The target is ribonuclease H, type 1, from Haloquadratum.

Target sequence: MSTDNNRLILTADGAASNNQSQTDRKAGIGYVISSAGTKITEQSQFLGQGELYTNNFAEYRAVIQGLEWIRQDYDLSSVSVDIHTDSQLLINQVRGEYSTNEPHLVEQRNTLQDLVSECDECQFKHVSESDENLVGRADTLASEATQQ

Starting antibody Fv, numbered sequentially along each chain: VH: QVQLTESGPGLVAPSQSLSITCTVSGFSGTNFIVHWVRQPPGKGLEWLVVIWLFGGTFYNSALKSRLSISKDNSKSQVFLKMNSLQTDDTAMYYCARLWTMSYWGQGTTLTVSS VL: DIELTQSPATLSVTPGDSVSLSCRASQSVYSALHWYQQKSHESPRLLIKYASTLESGIPSRFSGSGSGTDFTLSINSVETEDFGMYFCQQGYSEIGTFGGGTKLEIK

In silico complex, binder last:
Amino acid sequence: MSTDNNRLILTADGAASNNQSQTDRKAGIGYVISSAGTKITEQSQFLGQGELYTNNFAEYRAVIQGLEWIRQDYDLSSVSVDIHTDSQLLINQVRGEYSTNEPHLVEQRNTLQDLVSECDECQFKHVSESDENLVGRADTLASEATQQ
Amino acid sequence: QVQLTESGPGLVAPSQSLSITCTVSGFSGTNFIVHWVRQPPGKGLEWLVVIWLFGGTFYNSALKSRLSISKDNSKSQVFLKMNSLQTDDTAMYYCARLWTMSYWGQGTTLTVSS
Amino acid sequence: DIELTQSPATLSVTPGDSVSLSCRASQSVYSALHWYQQKSHESPRLLIKYASTLESGIPSRFSGSGSGTDFTLSINSVETEDFGMYFCQQGYSEIGTFGGGTKLEIK
Repeated sequence: MSTDNNRLILTADGAASNNQSQTDRKAGIGYVISSAGTKITEQSQFLGQGELYTNNFAEYRAVIQGLEWIRQDYDLSSVSVDIHTDSQLLINQVRGEYSTNEPHLVEQRNTLQDLVSECDECQFKHVSESDENLVGRADTLASEATQQ
Repeated sequence: QVQLTESGPGLVAPSQSLSITCTVSGFSGTNFIVHWVRQPPGKGLEWLVVIWLFGGTFYNSALKSRLSISKDNSKSQVFLKMNSLQTDDTAMYYCARLWTMSYWGQGTTLTVSS
Repeated sequence: DIELTQSPATLSVTPGDSVSLSCRASQSVYSALHWYQQKSHESPRLLIKYASTLESGIPSRFSGSGSGTDFTLSINSVETEDFGMYFCQQGYSEIGTFGGGTKLEIK
């Protein structure tokens, strides 16, 4: 088995529309899972509408659901996952560098920490859209999902 | 199967320092969240400290000045240190893994007595 | 730190009875309240996480409810193996806290 093939990249993004209205806010997620430069899957999912469906909530859900997708077909304890996100807030909160005061984000942060702790190795990387990463694709998937 | 095992000195004199180790086995990963919890004889559980995946640490406010926690990911070990021990620090000391503390060790007894 | 008050301190029951144990938080912990069982000379065991989610392997006679500051652990038809200590714990704050415990004992 090649060690390069047990290394996965999860590129995840969340989106919300109508952020000015708590009752009308819609959230969606998108993620792309790849290995050695080859796309394994991409997913787009509407999360819901309402007060709790913020951009930050969607950012957490995108990473969590991406890891859950990997867990369905992989033994997390045997894989390395590089998580790419454009959410510096998520990264800093998961690392304990920022406090998490929003109740719904506290639950997501704790859930994410438990999932990451199941992985053989897991790292977070803050990324911005570029030709060399899939953040733009994940953003498109997330944005399109909000239009359900 | 994930297992946690605590090891420590057993008996320590007052004013000395405690160092106890939690070893995580049955799991090859380098990322883990570990809590330390103690239980004095015949009493309830007292949460002490947590160390997060990437090294963030949070301490029981009343004990913060005497506690420190660290980990060695390559050995799958977490270390609890407590300074200025007193007889009321006598307790069973547990480590527990995950935010919801789904996995617990069997505990190690610390007795602080002159 | 967030304080958790458990009541009653002791609950004496006959096997087959159904019981409820209470945990009250000094401030809202939303749904981040977890329940543990500790039998004599054993380590604690997670029963319920996030107020109402049953941990894998725990019998369905255990259930949890509540949110905010008031939480309940219910045991439907207590069995002899259920006697022991029960603790609630909040995971909302980075600084965790346990309640004082409820002893479930045979009448």

All structures are computed, and each reported effect reflects how a model rates the interface rather than a measurement.

## Step 1: heavy-chain L98Y

Heavy-chain L98Y, in CDR-H3, is predicted to be beneficial and becomes the reference, the design on which further substitutions are made. Leucine packs against target D114, whereas tyrosine also reaches S117. A larger ring with a polar tip may suit this polar helix surface, although heavy-chain F27 loses contact with target E118.

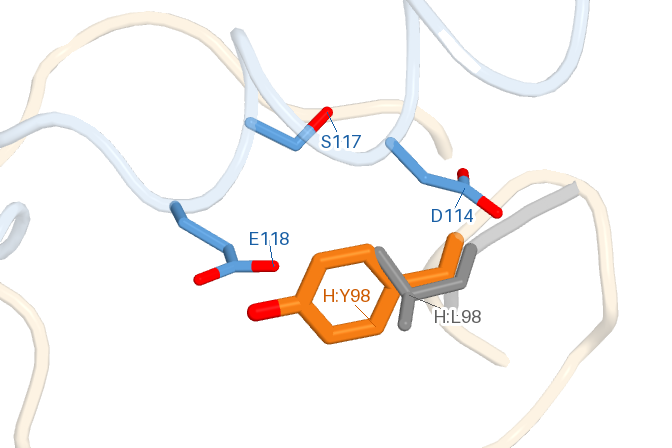
Heavy-chain L98Y with target D114, S117 and E118, showing the old side chain in gray, the new in orange and target residues in blue. The close-ups each come from a single predicted structure, whose polar contacts are dashed; some don't hold up in repeat predictions, and the text doesn't count them.

## Step 2: heavy-chain W52Y

In CDR-H2, heavy-chain W52Y scores below the reference and is dropped. Tryptophan lies against target V94, R95, G96, R109 and Q113. Tyrosine meets the same residues, now hydrogen-bonding to R109, and light-chain E94 gains contacts with target S99 and T100. These contacts do not explain the decline.

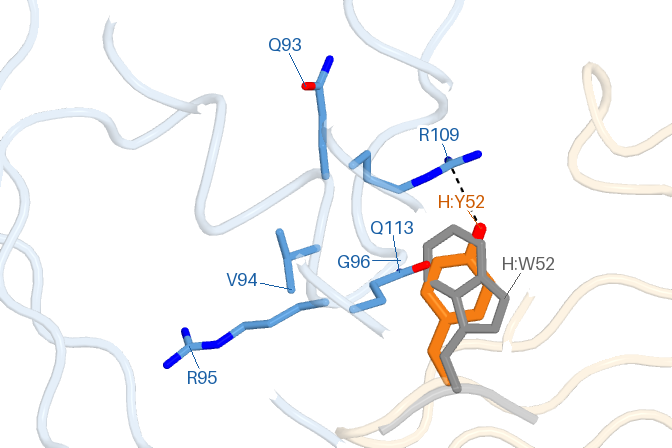
Heavy-chain W52Y with target V94, R95, G96, R109 and Q113.

## Step 3: heavy-chain T100K and light-chain Y50L

Heavy-chain T100K with light-chain Y50L ranks far worse, and neither is kept. Lysine turns a marginal contact with target D114 into a salt bridge, while leucine gives up the tyrosine's slight contacts with target E107, N110 and T111. Either substitution could be responsible.

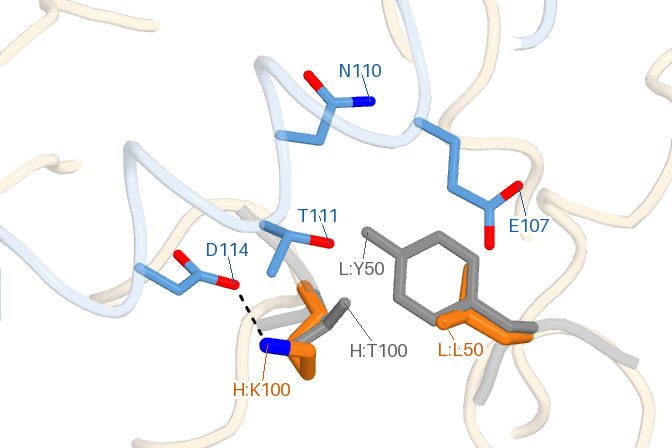
Heavy-chain T100K and light-chain Y50L with target E107, N110, T111 and D114.

## Step 4: heavy-chain L53P

Heavy-chain L53P scores above the reference and replaces it. Leucine contacts target Q113, V116 and S117, and proline retains only Q113. Other heavy-chain residues fill in: I33 reaches target S117, F54 reaches V116 and F27 regains E118, though Y98 leaves S117. A compact residue in CDR-H2 may let its neighbors settle against the helix.

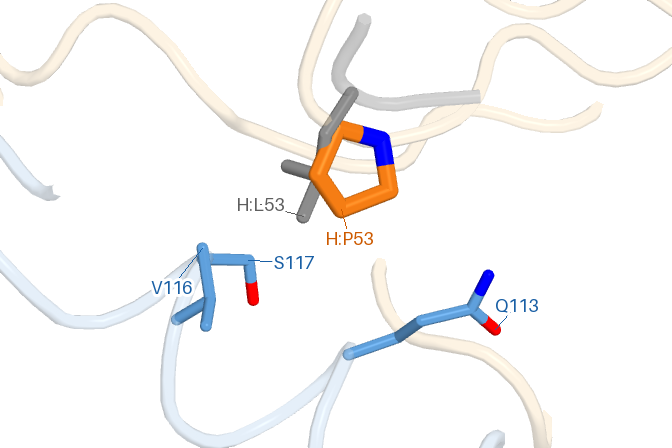
Heavy-chain L53P with target Q113, V116 and S117.

## Step 5: heavy-chain F32Y

The CDR-H1 substitution heavy-chain F32Y is predicted to be neutral and is not adopted. Both rings only graze target S117, so the added hydroxyl appears to have little to engage.

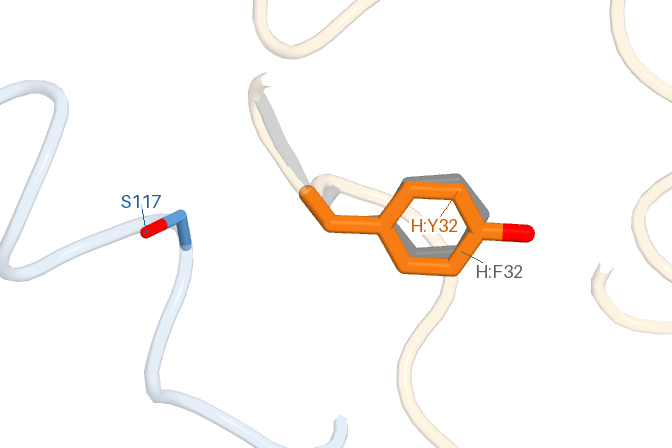
Heavy-chain F32Y with target S117.

## Step 6: heavy-chain S28I/T100Y

Heavy-chain S28I/T100Y is predicted to be deleterious and is discarded. Isoleucine cannot supply the serine's hydrogen bond to target D120. Tyrosine at 100 bonds to target T111 and packs against D114, but heavy-chain I33 loses target Q113 and S117. The losses may outweigh the gains, though neither substitution is isolated.

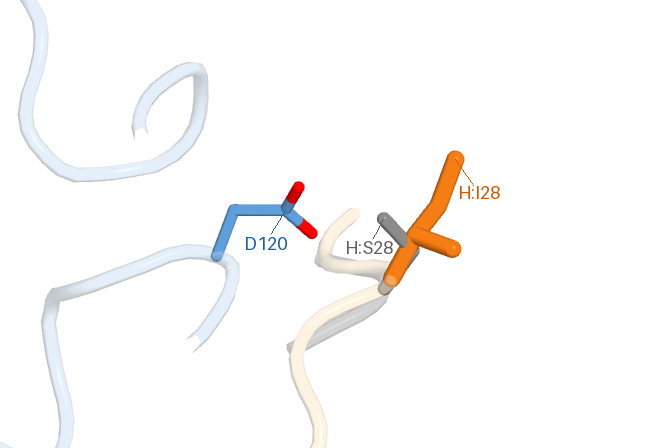
Heavy-chain S28I with target D120.

## Step 7: heavy-chain W52Y with P53 present

On the current reference, heavy-chain W52Y again ranks worse, so tryptophan stays. Tyrosine now keeps only target G96 and Q113, losing V94, R95 and R109. Heavy-chain W99 gains a hydrogen bond to target N110, and light-chain E94 again reaches target S99 and T100. Reduced packing may contribute, but it cannot account for step 2.

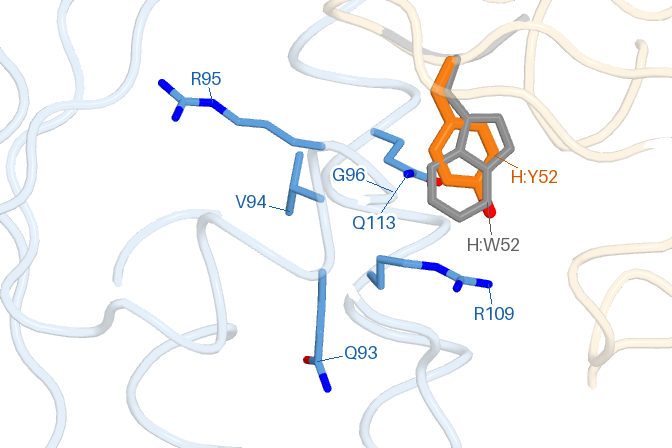
Heavy-chain W52Y with target V94, R95, G96, R109 and Q113.

## Step 8: heavy-chain F32S and light-chain Y50E

Combining heavy-chain F32S with light-chain Y50E scores far below the reference, and both are dropped. Position 32 remains at the fringe of target S117. In CDR-L2, a ring resting on target E107 becomes a carboxylate close to that acidic side chain. Repulsion is a plausible cause, despite new contacts from heavy-chain N31, F54 and Y98, but a cost from F32S cannot be excluded.

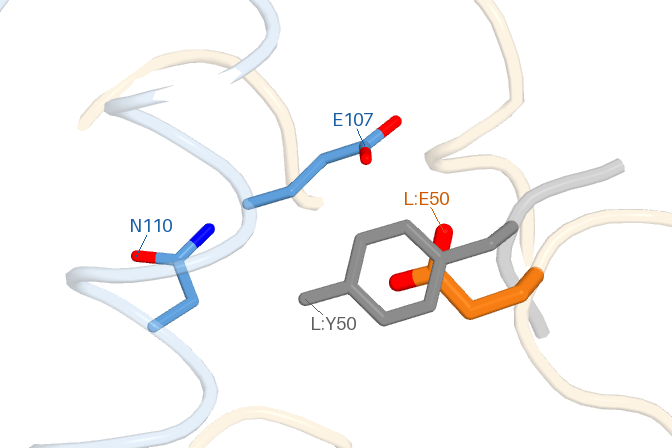
Light-chain Y50E with target E107 and N110.

## Step 9: heavy-chain I33N

Heavy-chain I33N ranks worse and is not retained. Isoleucine packs against target Q113 and S117, whereas asparagine offers only a hydrogen bond to Q113. Nonpolar packing from this CDR-H1 position seems more valuable than a polar bond that must compete with water.

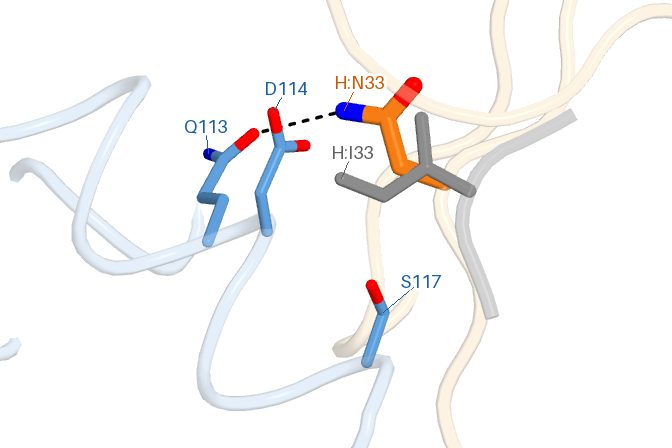
Heavy-chain I33N with target Q113, D114 and S117.

## Step 10: heavy-chain W52E

Heavy-chain W52E scores level with the reference, which stands. Glutamate trades the broad tryptophan contact for a salt bridge with target R109. Heavy-chain W99 gains contacts with target Q113 and D114, while heavy-chain N31 loses its bond to the target C122 backbone. Charge pairing may compensate for the missing ring in a way tyrosine cannot.

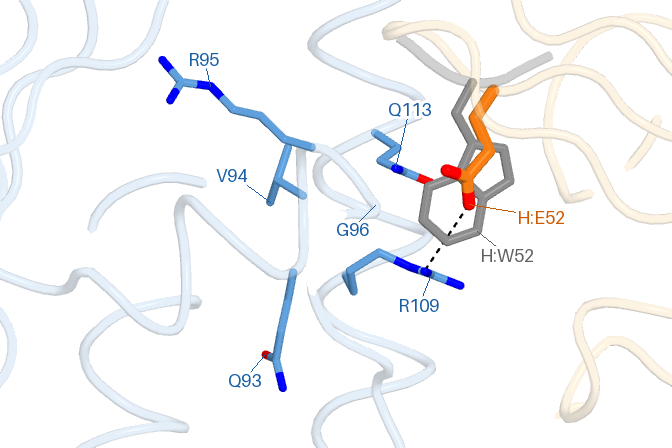
Heavy-chain W52E with target V94, R95, G96, R109 and Q113.

## Step 11: heavy-chain I33V/W52E

The predicted effect of heavy-chain I33V/W52E is neutral, and the reference is unchanged. Valine keeps target Q113 but no longer reaches S117. Glutamate again pairs with target R109 and also hydrogen-bonds to Q113. Comparison with step 10 suggests that a smaller nonpolar residue at 33 is tolerated, at least alongside heavy-chain E52.

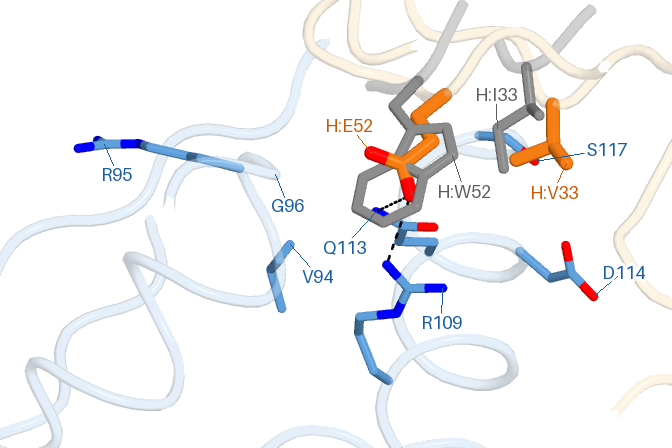
Heavy-chain I33V/W52E with target R95, R109, Q113 and S117.

## Step 12: heavy-chain S28I/P53A

Heavy-chain S28I/P53A ranks about the same and is not carried forward. The bond to target D120 is lost again, as is the bond from light-chain Y92 to the target N101 backbone. Alanine replaces proline's packing on target Q113 with a hydrogen bond from its backbone, which has the amide hydrogen that proline lacks. Heavy-chain S28 thus seems dispensable here, although opposing effects could cancel.

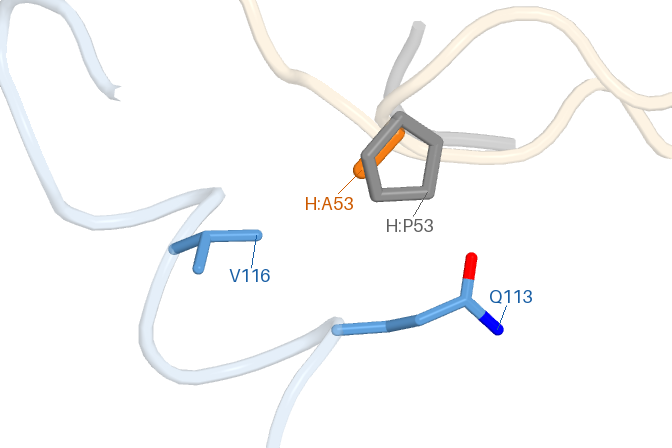
Heavy-chain P53A with target Q113 and V116.

## Step 13: heavy-chain G56A/W99S

Heavy-chain G56A/W99S is predicted to be beneficial and becomes the reference. Alanine adds a slight contact with target G96 to one with R95. Serine preserves the tryptophan's packing on target N110 and backbone bond to D114, and its hydroxyl adds another bond to D114.

Light-chain Y50 gains a hydrogen bond to target N110, and heavy-chain F54 reaches target Q123. Meanwhile, heavy-chain W52 loses target R95, and light-chain E94 loses its salt bridge with target R109. A small hydrogen-bond donor plausibly suits the aspartate, but the gain belongs to the pair.

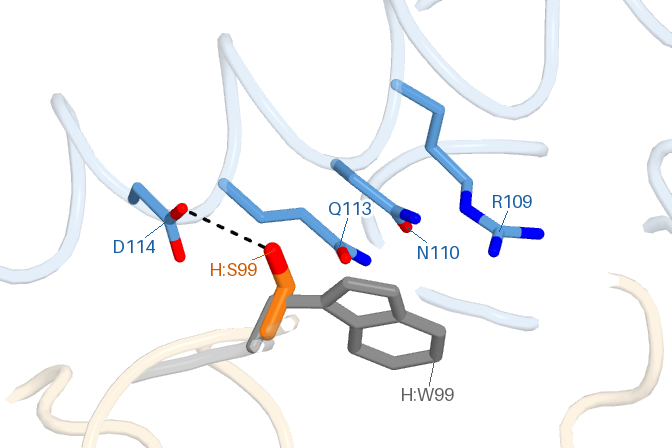
Heavy-chain W99S with target R109, N110, Q113 and D114.

## Step 14: light-chain Y50F

Light-chain Y50F scores on a par with the reference, and tyrosine is kept. Phenylalanine still rests on target E107 but cannot hydrogen-bond to N110, suggesting that the hydroxyl contributes little.

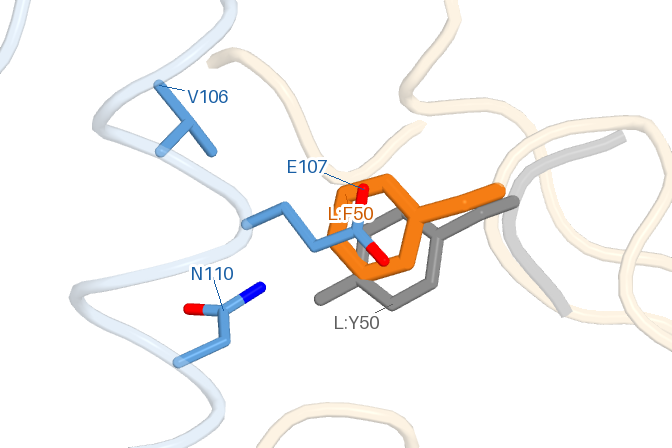
Light-chain Y50F with target V106, E107 and N110.

## Step 15: light-chain G91T

Light-chain G91T, in CDR-L3, is predicted to be neutral and is left out. Glycine and threonine both make only glancing contact with target V106 and N110, so the added side chain appears to fit without contributing.

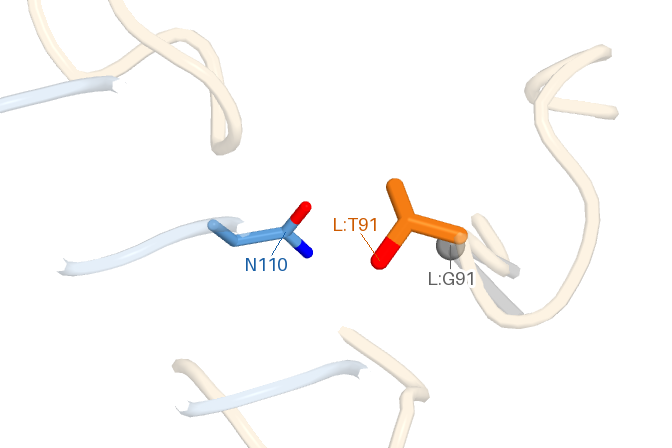
Light-chain G91T with target N110.

## Final design and target preferences

The best design carries heavy-chain L53P/G56A/L98Y/W99S and the original light chain. It ranks far better than the start, and its interface is predicted with confidence.

Final sequence: VH: QVQLTESGPGLVAPSQSLSITCTVSGFSGTNFIVHWVRQPPGKGLEWLVVIWPFGATFYNSALKSRLSISKDNSKSQVFLKMNSLQTDDTAMYYCARYSTMSYWGQGTTLTVSS VL: DIELTQSPATLSVTPGDSVSLSCRASQSVYSALHWYQQKSHESPRLLIKYASTLESGIPSRFSGSGSGTDFTLSINSVETEDFGMYFCQQGYSEIGTFGGGTKLEIK

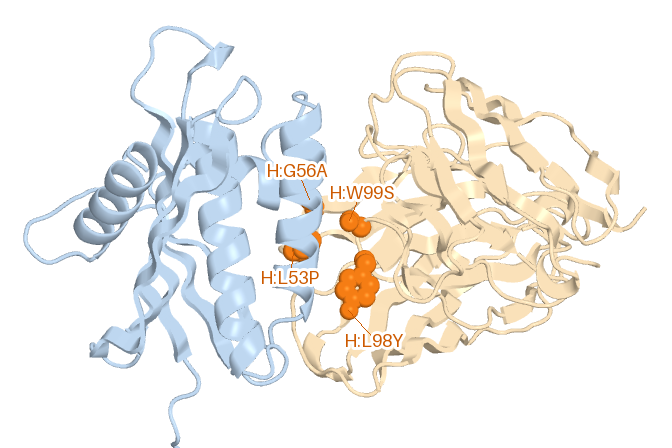
The final complex, with the target in pale blue, the binder in pale orange and side chains that differ from the start as orange spheres.

The predictions favor close packing along the target helix from N110 to E118. On the heavy chain, this means a nonpolar residue at 33, a compact one such as proline at 53, and tyrosine at 98 against target D114 and E118. Serine at 99, bonded to D114, is favored together with alanine at 56. Position 52 accepts tryptophan for packing or glutamate for pairing with target R109.

Several positions never varied complete the modelled interface. Heavy-chain F54 covers target V94, R95, V116 and C122 to F124, heavy-chain F27 meets target S77, E118 and C119, and heavy-chain T30, N31 and R97 bond to the target backbone. Light-chain Y30 and Y92 rest on target P103. At light-chain 50, either tyrosine or phenylalanine serves against target E107.

The predictions disfavor heavy-chain W52Y and I33N. Replacing the light-chain 50 ring with leucine or glutamate, or enlarging heavy-chain T100, also warrants caution, although that evidence comes only from paired substitutions. A new hydrogen bond or salt bridge does not by itself ensure a better prediction against this target.